Researcher: The target is a DNA-binding protein from Pseudomonadota: MKTVLFEVASLEKVMERTKAALRAGKPDKYAHVSFDSAAHMARIMTPLRWGIVEAMTGAGPLGVRELARRLGRDVSAVHADCAALVTSGVIDRTPEGKYLFPFDHVKVQFDLHARAA

The starting nanobody, numbered sequentially along its chain, is: QVQLVESGGGLVQAGGSLRLSCAASGSISNAYVKGWYRQAPGKERELVAAILSDGSTIYADSVKGRFTISRDNAKNTVYLQMNSLKPEDTAVYYCNFKILDPFTGLKRTIDYWGKGTPVTVSS

The two are predicted to dock like this:
């Protein structure tokens, strides 16, 4: 089972976490997709795009027409959302022109912290 | 698709040496960590050594002074020189590349693993 964690973290925090995990000597439990903020995640991950990611989770590569059929959505609209998800880095496009989300499980976890005074 | 191919494992007597190699195939240019893990029977996989993109290294305490990690960035290859081998070094050794894709608006991290190369150190 291949799990990805959607989270909120700066690049600096991602690199610090990586070094700490290496010093702890254990392999990473999850792949990570790190957004800059909760607002950033909300801009990329619209309700319709969550539907796409849900349908793609564990499904292997899918063509846009098959994905649209599974979702009951217009093919052109699904293509536009998938292109945006590829541009942002959430999903991949294969050399054969299919879309791929290479994970079987998605966790979403982050904290909001008070701003410094 | 990225494939990692290990070589250099085998059977060796205690006190001997082995050199492991791991080459990445495919279009992989942005590994920010390359490393070696090992897993002995009945144990969890553990880090042996890692080399980061800035050239810094991290070693497990159990191998410090005996093992040396190195890389050839032009060949997309990482090496592990294992000297003064002990029976407790017996394990399957796994190559690991950590990829960070800097070309997107997200910080997506993915681990790639080799299939492993067995190392047996006899007394």
């Amino acid at each position: 089972m291949k799990t990805v964690l959607f989270e909120v973290a700066s690049l600096e925090k991602v690199m610090e976490r990586t070094k700490a995990a290496l010093r702890a000597g254990k392999p990473d439990k999850y792949a990570h997709v790190s957004f800059d903020s909760a607002a950033h995640m909300a801009r990329i991950m619209t309700p319709l795009r969550w539907g796409i990611v849900e349908a793609m989770t564990g499904a292997g590569p899918l063509g846009v027409r098959e994905l649209a059929r599974r979702l009951g959505r217009d093919v052109s609209a699904v293509h536009a959302d998938c292109a945006a998800l590829v541009t942002s880095g959430v999903i991949d496009r294969t050399p054969e022109g299919k879309y791929l989300f290479p994970f079987d499980h998605v966790k979403v976890q982050f904290d909001l912290h008070a701003r410094a005074a | 698709q990225v494939q990692l191919v290990e070589s250099g494992g085998g059977l060796v007597q205690a006190g001997g040496s082995l050199r492991l190699s791991c080459a990445a195939s495919g279009s992989i240019s942005n590994a920010y960590v390359k490393g070696w893990y090992r897993q002995a029977p009945g144990k969890e996989r553990e880090l042996v050594a890692a080399i980061l993109s800035d050239g810094s290294t991290i070693y497990a305490d159990s191998v410090k002074g005996r093992f040396t990690i190195s890389r050839d960035n032009a060949k997309n290859t990482v090496y592990l020189q294992m000297n003064s081998l002990k029976p407790e070094d017996t394990a399957v050794y796994y190559c690991n590349f950590k990829i960070l894709d800097p070309f997107t608006g997200l910080k997506r991290t993915i681990d790639y693993w080799g299939k492993g190369t067995p190392v047996t150190v006899s007394s």

Modeller: None of these binders has been made or tested; all structures and binding effects are predictions.

Researcher: Is Y32A/F103Y expected to enhance or reduce affinity?

Modeller: It is expected to enhance it, and becomes the parent sequence. In CDR1, Ala32 gives up the tyrosine's packing against target Met15 and Thr18 and its hydrogen bond to Thr18. Binder Lys98 now reaches Thr18, perhaps using the vacated room. CDR3 position 103 makes no lasting contact with either ring, so the contacts leave the gain largely unexplained.

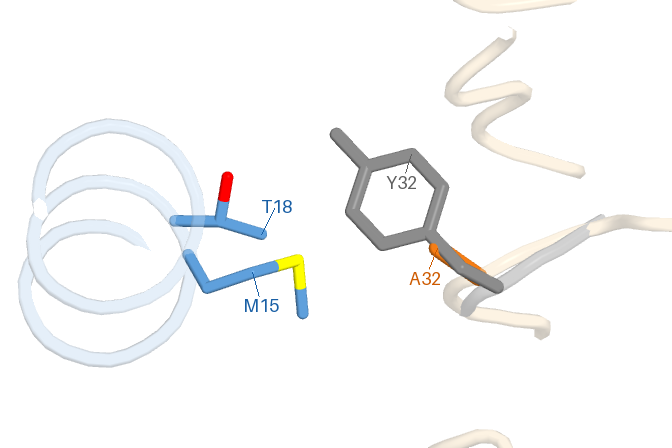
Y32A beside target Met15 and Thr18, with the old side chain gray, the new one orange and target residues blue. The close-ups each come from a single predicted structure, whose polar contacts are dashed; the text follows the consensus of the predictions, so the two can differ.

Researcher: Is L106G/T109I, in CDR3, a predicted improvement or regression?

Modeller: A regression. Binder Leu106 lies against target Val33, Phe35, Ser88 and Gly89, whereas glycine offers only a backbone hydrogen bond to Ser88. Ile109 trades threonine's hydrogen bonds with target His32 for contact with Val14 and Thr18. Either loss could be responsible.

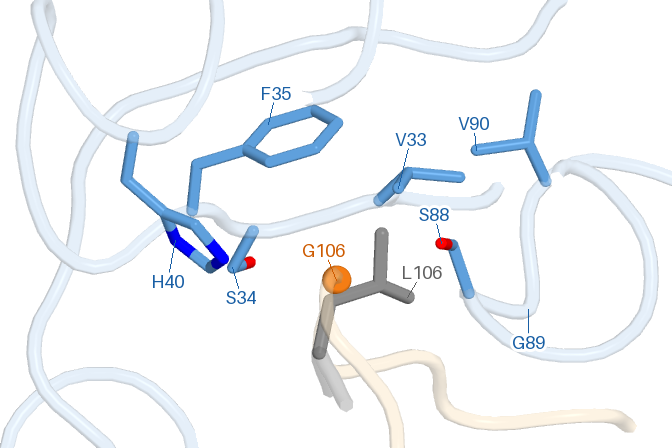
L106G with target Val33, Phe35, Ser88 and Gly89.

Researcher: Following K98Y/T104L, how does modelled binding compare with the parent sequence?

Modeller: It is far worse, with no reliable binding mode. In the parent's CDR3, Lys98 forms a salt bridge with target Asp28, and Thr104 hydrogen-bonds to the backbone of target Ser88. Tyrosine lacks the charge and leucine the hydroxyl, which may explain the drop.

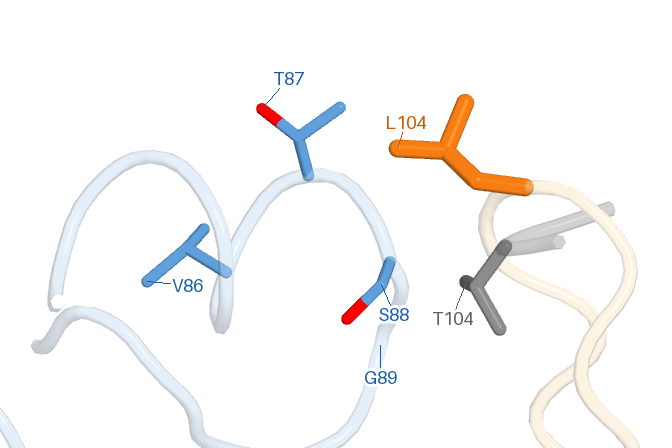
T104L near target Thr87, Ser88 and Gly89.

Researcher: Should L52F/P102L raise or lower predicted affinity?

Modeller: It should raise it, and both mutations are kept. In CDR2, Phe52 retains leucine's contact with target Leu22, though not Lys19 in this model. In CDR3, Leu102 reaches target Leu11, where proline had no stable contact. Binder Tyr103 also settles against target Ser88 and Gly89. Added hydrophobic burial and a reseated loop plausibly help.

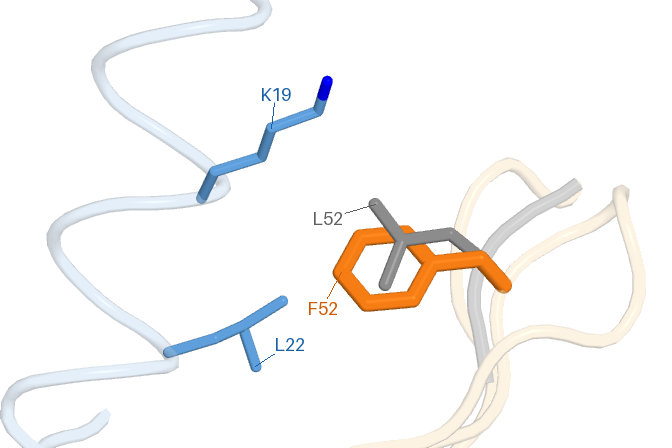
L52F beside target Lys19 and Leu22.

Researcher: Does D54S/K107V come out as an improvement or a regression?

Modeller: A predicted improvement, giving a new parent sequence. CDR2 position 54 stays clear of the target. In CDR3, Val107 loses lysine's salt bridge to target Asp36 and its bonds to the Ala9 and Ser34 carbonyls, but keeps the Leu11 contact and backbone pairing with Ser34. Valine favors extended backbones, which may suit pairing with this strand.

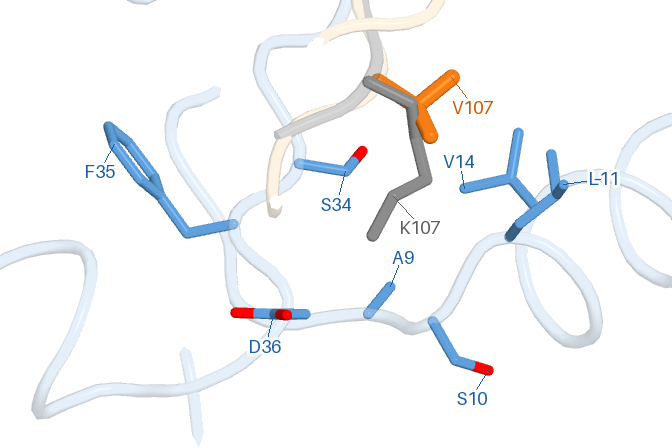
K107V with target Ala9, Leu11, Ser34 and Asp36.

Researcher: How does the binder compare after I28T/N30G/L100R?

Modeller: It is predicted to bind better, and all three carry forward. CDR1 positions 28 and 30 make no sustained contact before or after. In CDR3, Leu100 only grazes target Val14 and Met15, while Arg100 lies against Met15 and hydrogen-bonds to Thr18. A long side chain with a polar tip seems suited to this helix, though its effect is not isolated.

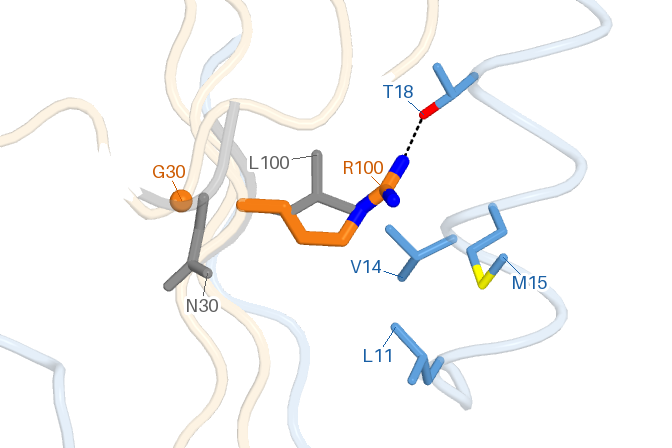
L100R and N30G, with target Val14, Met15 and Thr18.

Researcher: Is I58Q/R108K expected to strengthen or weaken binding?

Modeller: To weaken it greatly. In CDR2, Gln58 loses isoleucine's hydrophobic contact with target Leu22. In CDR3, Arg108 rests on target Val33, hydrogen-bonds to the Gly89 backbone and forms a salt bridge with Asp92; lysine maintains none of this. Charge alone apparently cannot replace arginine's reach and branched hydrogen-bonding head.

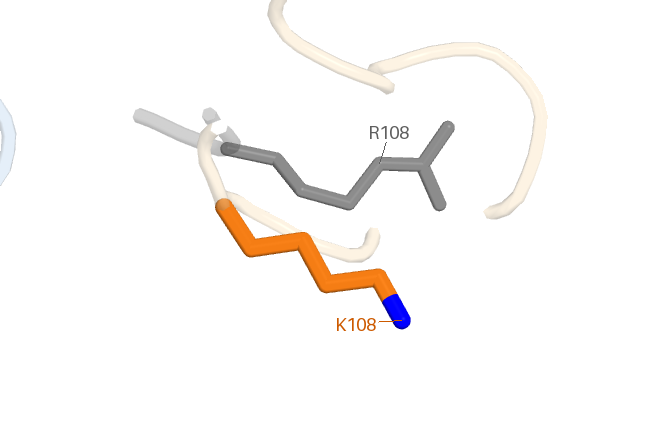
R108K with the old binder overlaid on the new pose, and no target residue close enough to draw.

Researcher: Is the CDR3 mutant G105L/D111E modelled as a gain or a loss?

Modeller: A loss. Leu105 keeps glycine's backbone bond with target Asp36 and adds contact with His40 and Ile44. But Glu111 presses against target Asp28, a like charge that aspartate already sits near. Binder Lys98 loses its salt bridge to Asp28, and Thr104 its bond to His40. These polar costs probably outweigh the new packing.

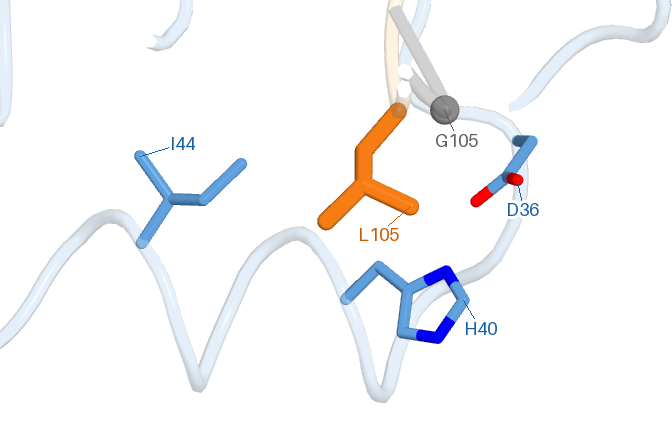
G105L with target Asp36, His40 and Ile44.

Researcher: With L102K/D111K, how does predicted binding compare?

Modeller: It is much worse, and no dependable complex emerges. Lys111 might seem a good partner for target Asp28, but it arrives with Lys102, which replaces a hydrophobic contact on target Leu11 with a charge. The two effects cannot be separated.

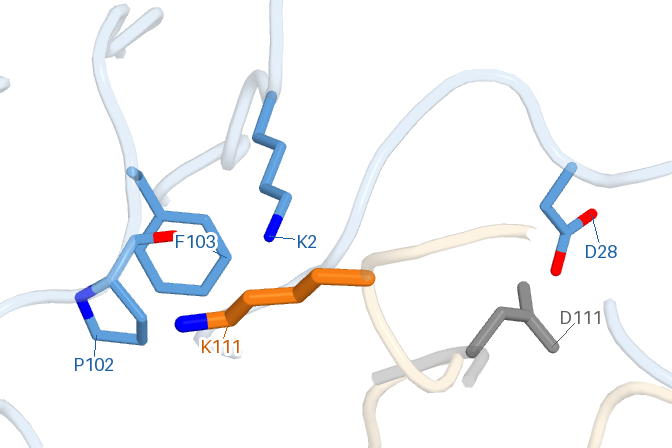
D111K overlaid on the earlier design's pose, near target Asp28, Pro102 and Phe103.

Researcher: Is Y103F/L106Y expected to enhance or reduce affinity?

Modeller: To reduce it sharply. Binder Phe103 keeps tyrosine's contacts with target Ser88 and Gly89. Tyr106 still touches target Phe35 and gains packing and a hydrogen bond at Ser88, but loses leucine's contacts with Val33 and Gly89. The rigid ring may fit this patch poorly.

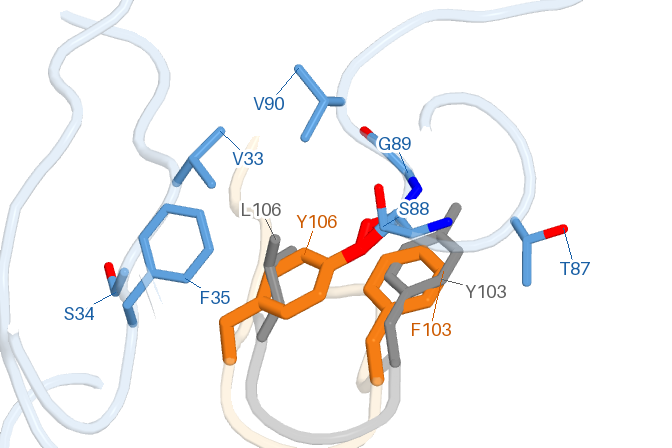
L106Y and Y103F with target Val33, Phe35, Ser88 and Gly89.

Researcher: Is R100L/Y103F/V107K an improvement or a regression?

Modeller: A predicted regression. All three restore starting residues. Binder Leu100 loses arginine's bond to target Thr18 and only brushes Met15, while Phe103 sits much as tyrosine does. Lys107 recovers its salt bridge with target Asp36, but that is not enough to keep the mutant level.

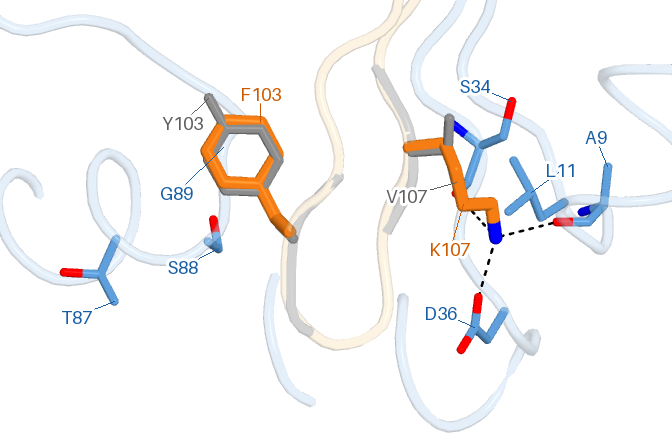
V107K and Y103F with target Leu11, Ser34, Asp36 and Ser88.

Researcher: How does the binder fare following F52P/R108Y/T109V?

Modeller: Its predicted binding is far worse, with no credible placement. Proline removes the CDR2 ring that covers target Lys19 and Leu22 in the parent sequence. Tyr108 cannot form the salt bridge to target Asp92, and Val109 alters the residue pairing with target His32. Any of these could contribute.

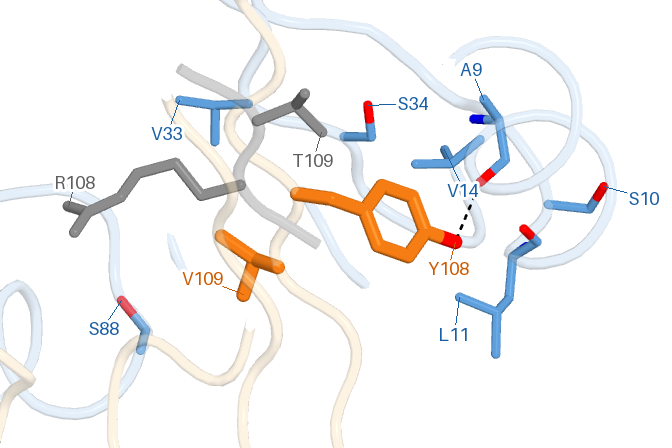
R108Y and T109V with target Leu11, Val14, Val33 and Ser34.

Researcher: Should G105A/R108L strengthen or weaken modelled binding?

Modeller: It weakens it severely, leaving the pose uncertain. Ala105 may constrain the loop where glycine bonds to target Asp36, although the earlier Leu105 keeps that bond. That makes Leu108 the likelier cause, since its side chain cannot engage target Gly89 or Asp92 as arginine does.

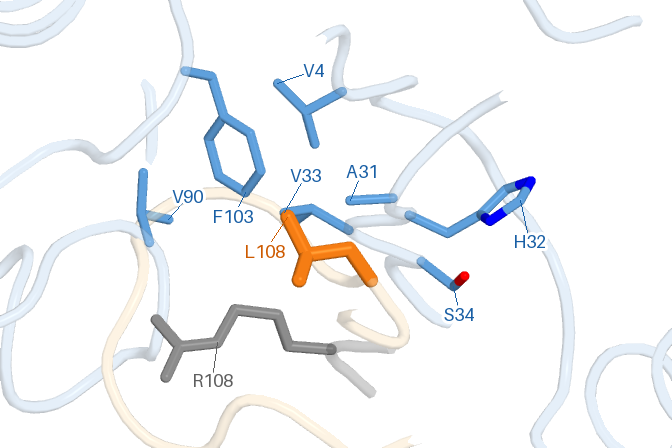
R108L overlaid on the earlier design's pose, near target His32, Val33 and Val90.

Researcher: Is Y103K/T109I a step forward or back in the predictions?

Modeller: A large step back, without a trustworthy pose. Lys103 swaps the flat ring on target Ser88 and Gly89 for a flexible, charged chain. Ile109 replaces the small polar residue beside target His32. Every mutant replacing binder Thr109 so far fares worse, but always with other mutations present.

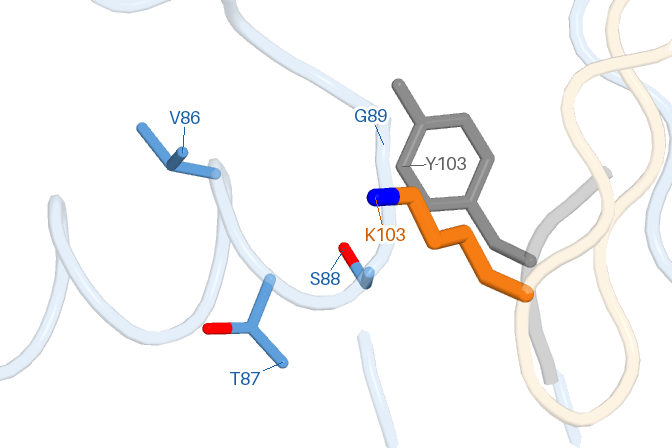
Y103K near target Thr87, Ser88 and Gly89.

Researcher: After F52S/D111G, how does binding compare with the parent sequence?

Modeller: It is predicted to be far worse, and the binder docks differently. Ser52 leaves target Lys19 and Leu22 and only skims Leu11 and Asp36. Gly111 removes the like charge near target Asp28 but makes no lasting contact. Losing the hydrophobic anchor on Leu22 may let the binder shift.

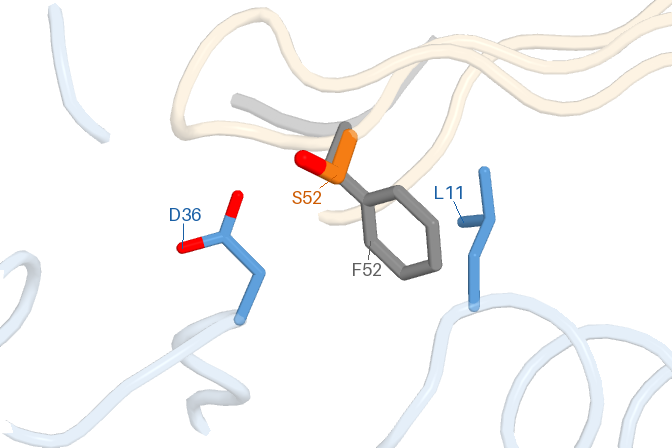
F52S with the old binder overlaid on the new pose, beside target Leu11 and Asp36.

Researcher: Is A50S/L106M expected to enhance or reduce affinity?

Modeller: Neither; it performs about the same, and the parent sequence stays. In CDR2, Ser50 grazes target Leu22 just as alanine does. Met106 preserves leucine's contacts with target Val33, Phe35 and Gly89, suggesting that a flexible hydrophobic chain of similar size fits.

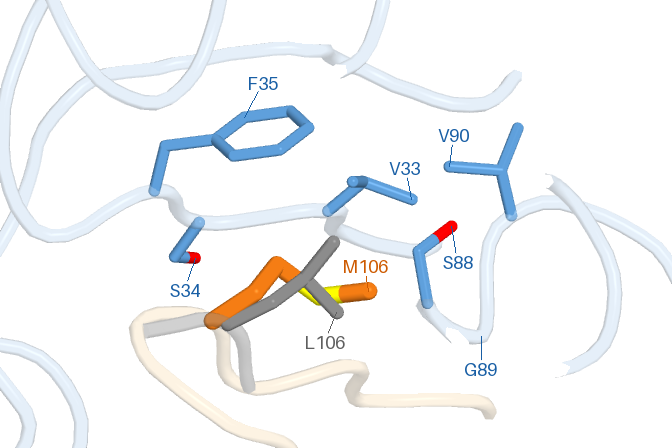
L106M with target Val33, Phe35 and Gly89.

Researcher: Which design is best overall?

Modeller: The one carrying I28T/N30G/Y32A/L52F/D54S/L100R/P102L/F103Y/K107V. It is predicted to bind far better than the start, with a confidently modelled interface: QVQLVESGGGLVQAGGSLRLSCAASGSTSGAAVKGWYRQAPGKERELVAAIFSSGSTIYADSVKGRFTISRDNAKNTVYLQMNSLKPEDTAVYYCNFKIRDLYTGLVRTIDYWGKGTPVTVSS

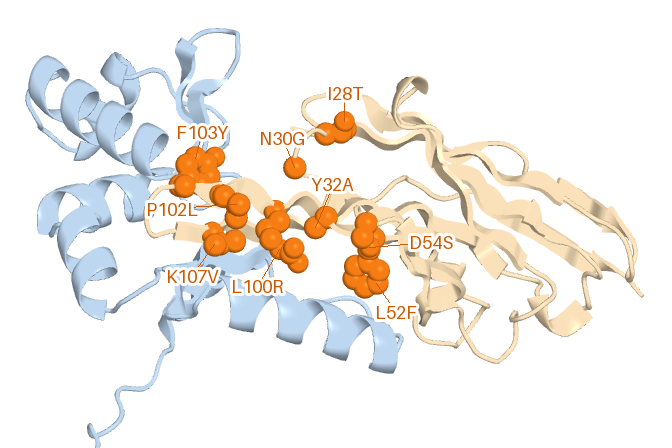
The final complex, with the target pale blue, the binder pale orange and side chains that differ from the start as orange spheres.

Researcher: What does this target want from a binder?

Modeller: The predictions favor a CDR3 whose backbone, at Gly105, Val107 and Thr109, bonds to target Asp36, Ser34 and His32. Around it they favor binder Leu102 and Val107 on target Leu11, leucine or methionine at 106 on target Val33 and Phe35, and an aromatic ring at 103 over target Ser88 and Gly89. Hydrophobic binder residues at 47, 52 and 58 cover target Leu22, while framework Tyr37 and Trp113 meet target Pro27.

The favored polar partners are binder Arg108 for target Asp92, Lys98 for target Asp28, and Arg100 for target Thr18. The predictions argue against replacing Arg108, even with lysine, and against glycine or tyrosine at 106, serine or proline at 52, and lysine at 102 or 103. None of the mutants changing binder Thr109 or Asp111 improves, despite Asp111's nearby like charge. Since mutations always come in groups, these individual preferences remain inferences.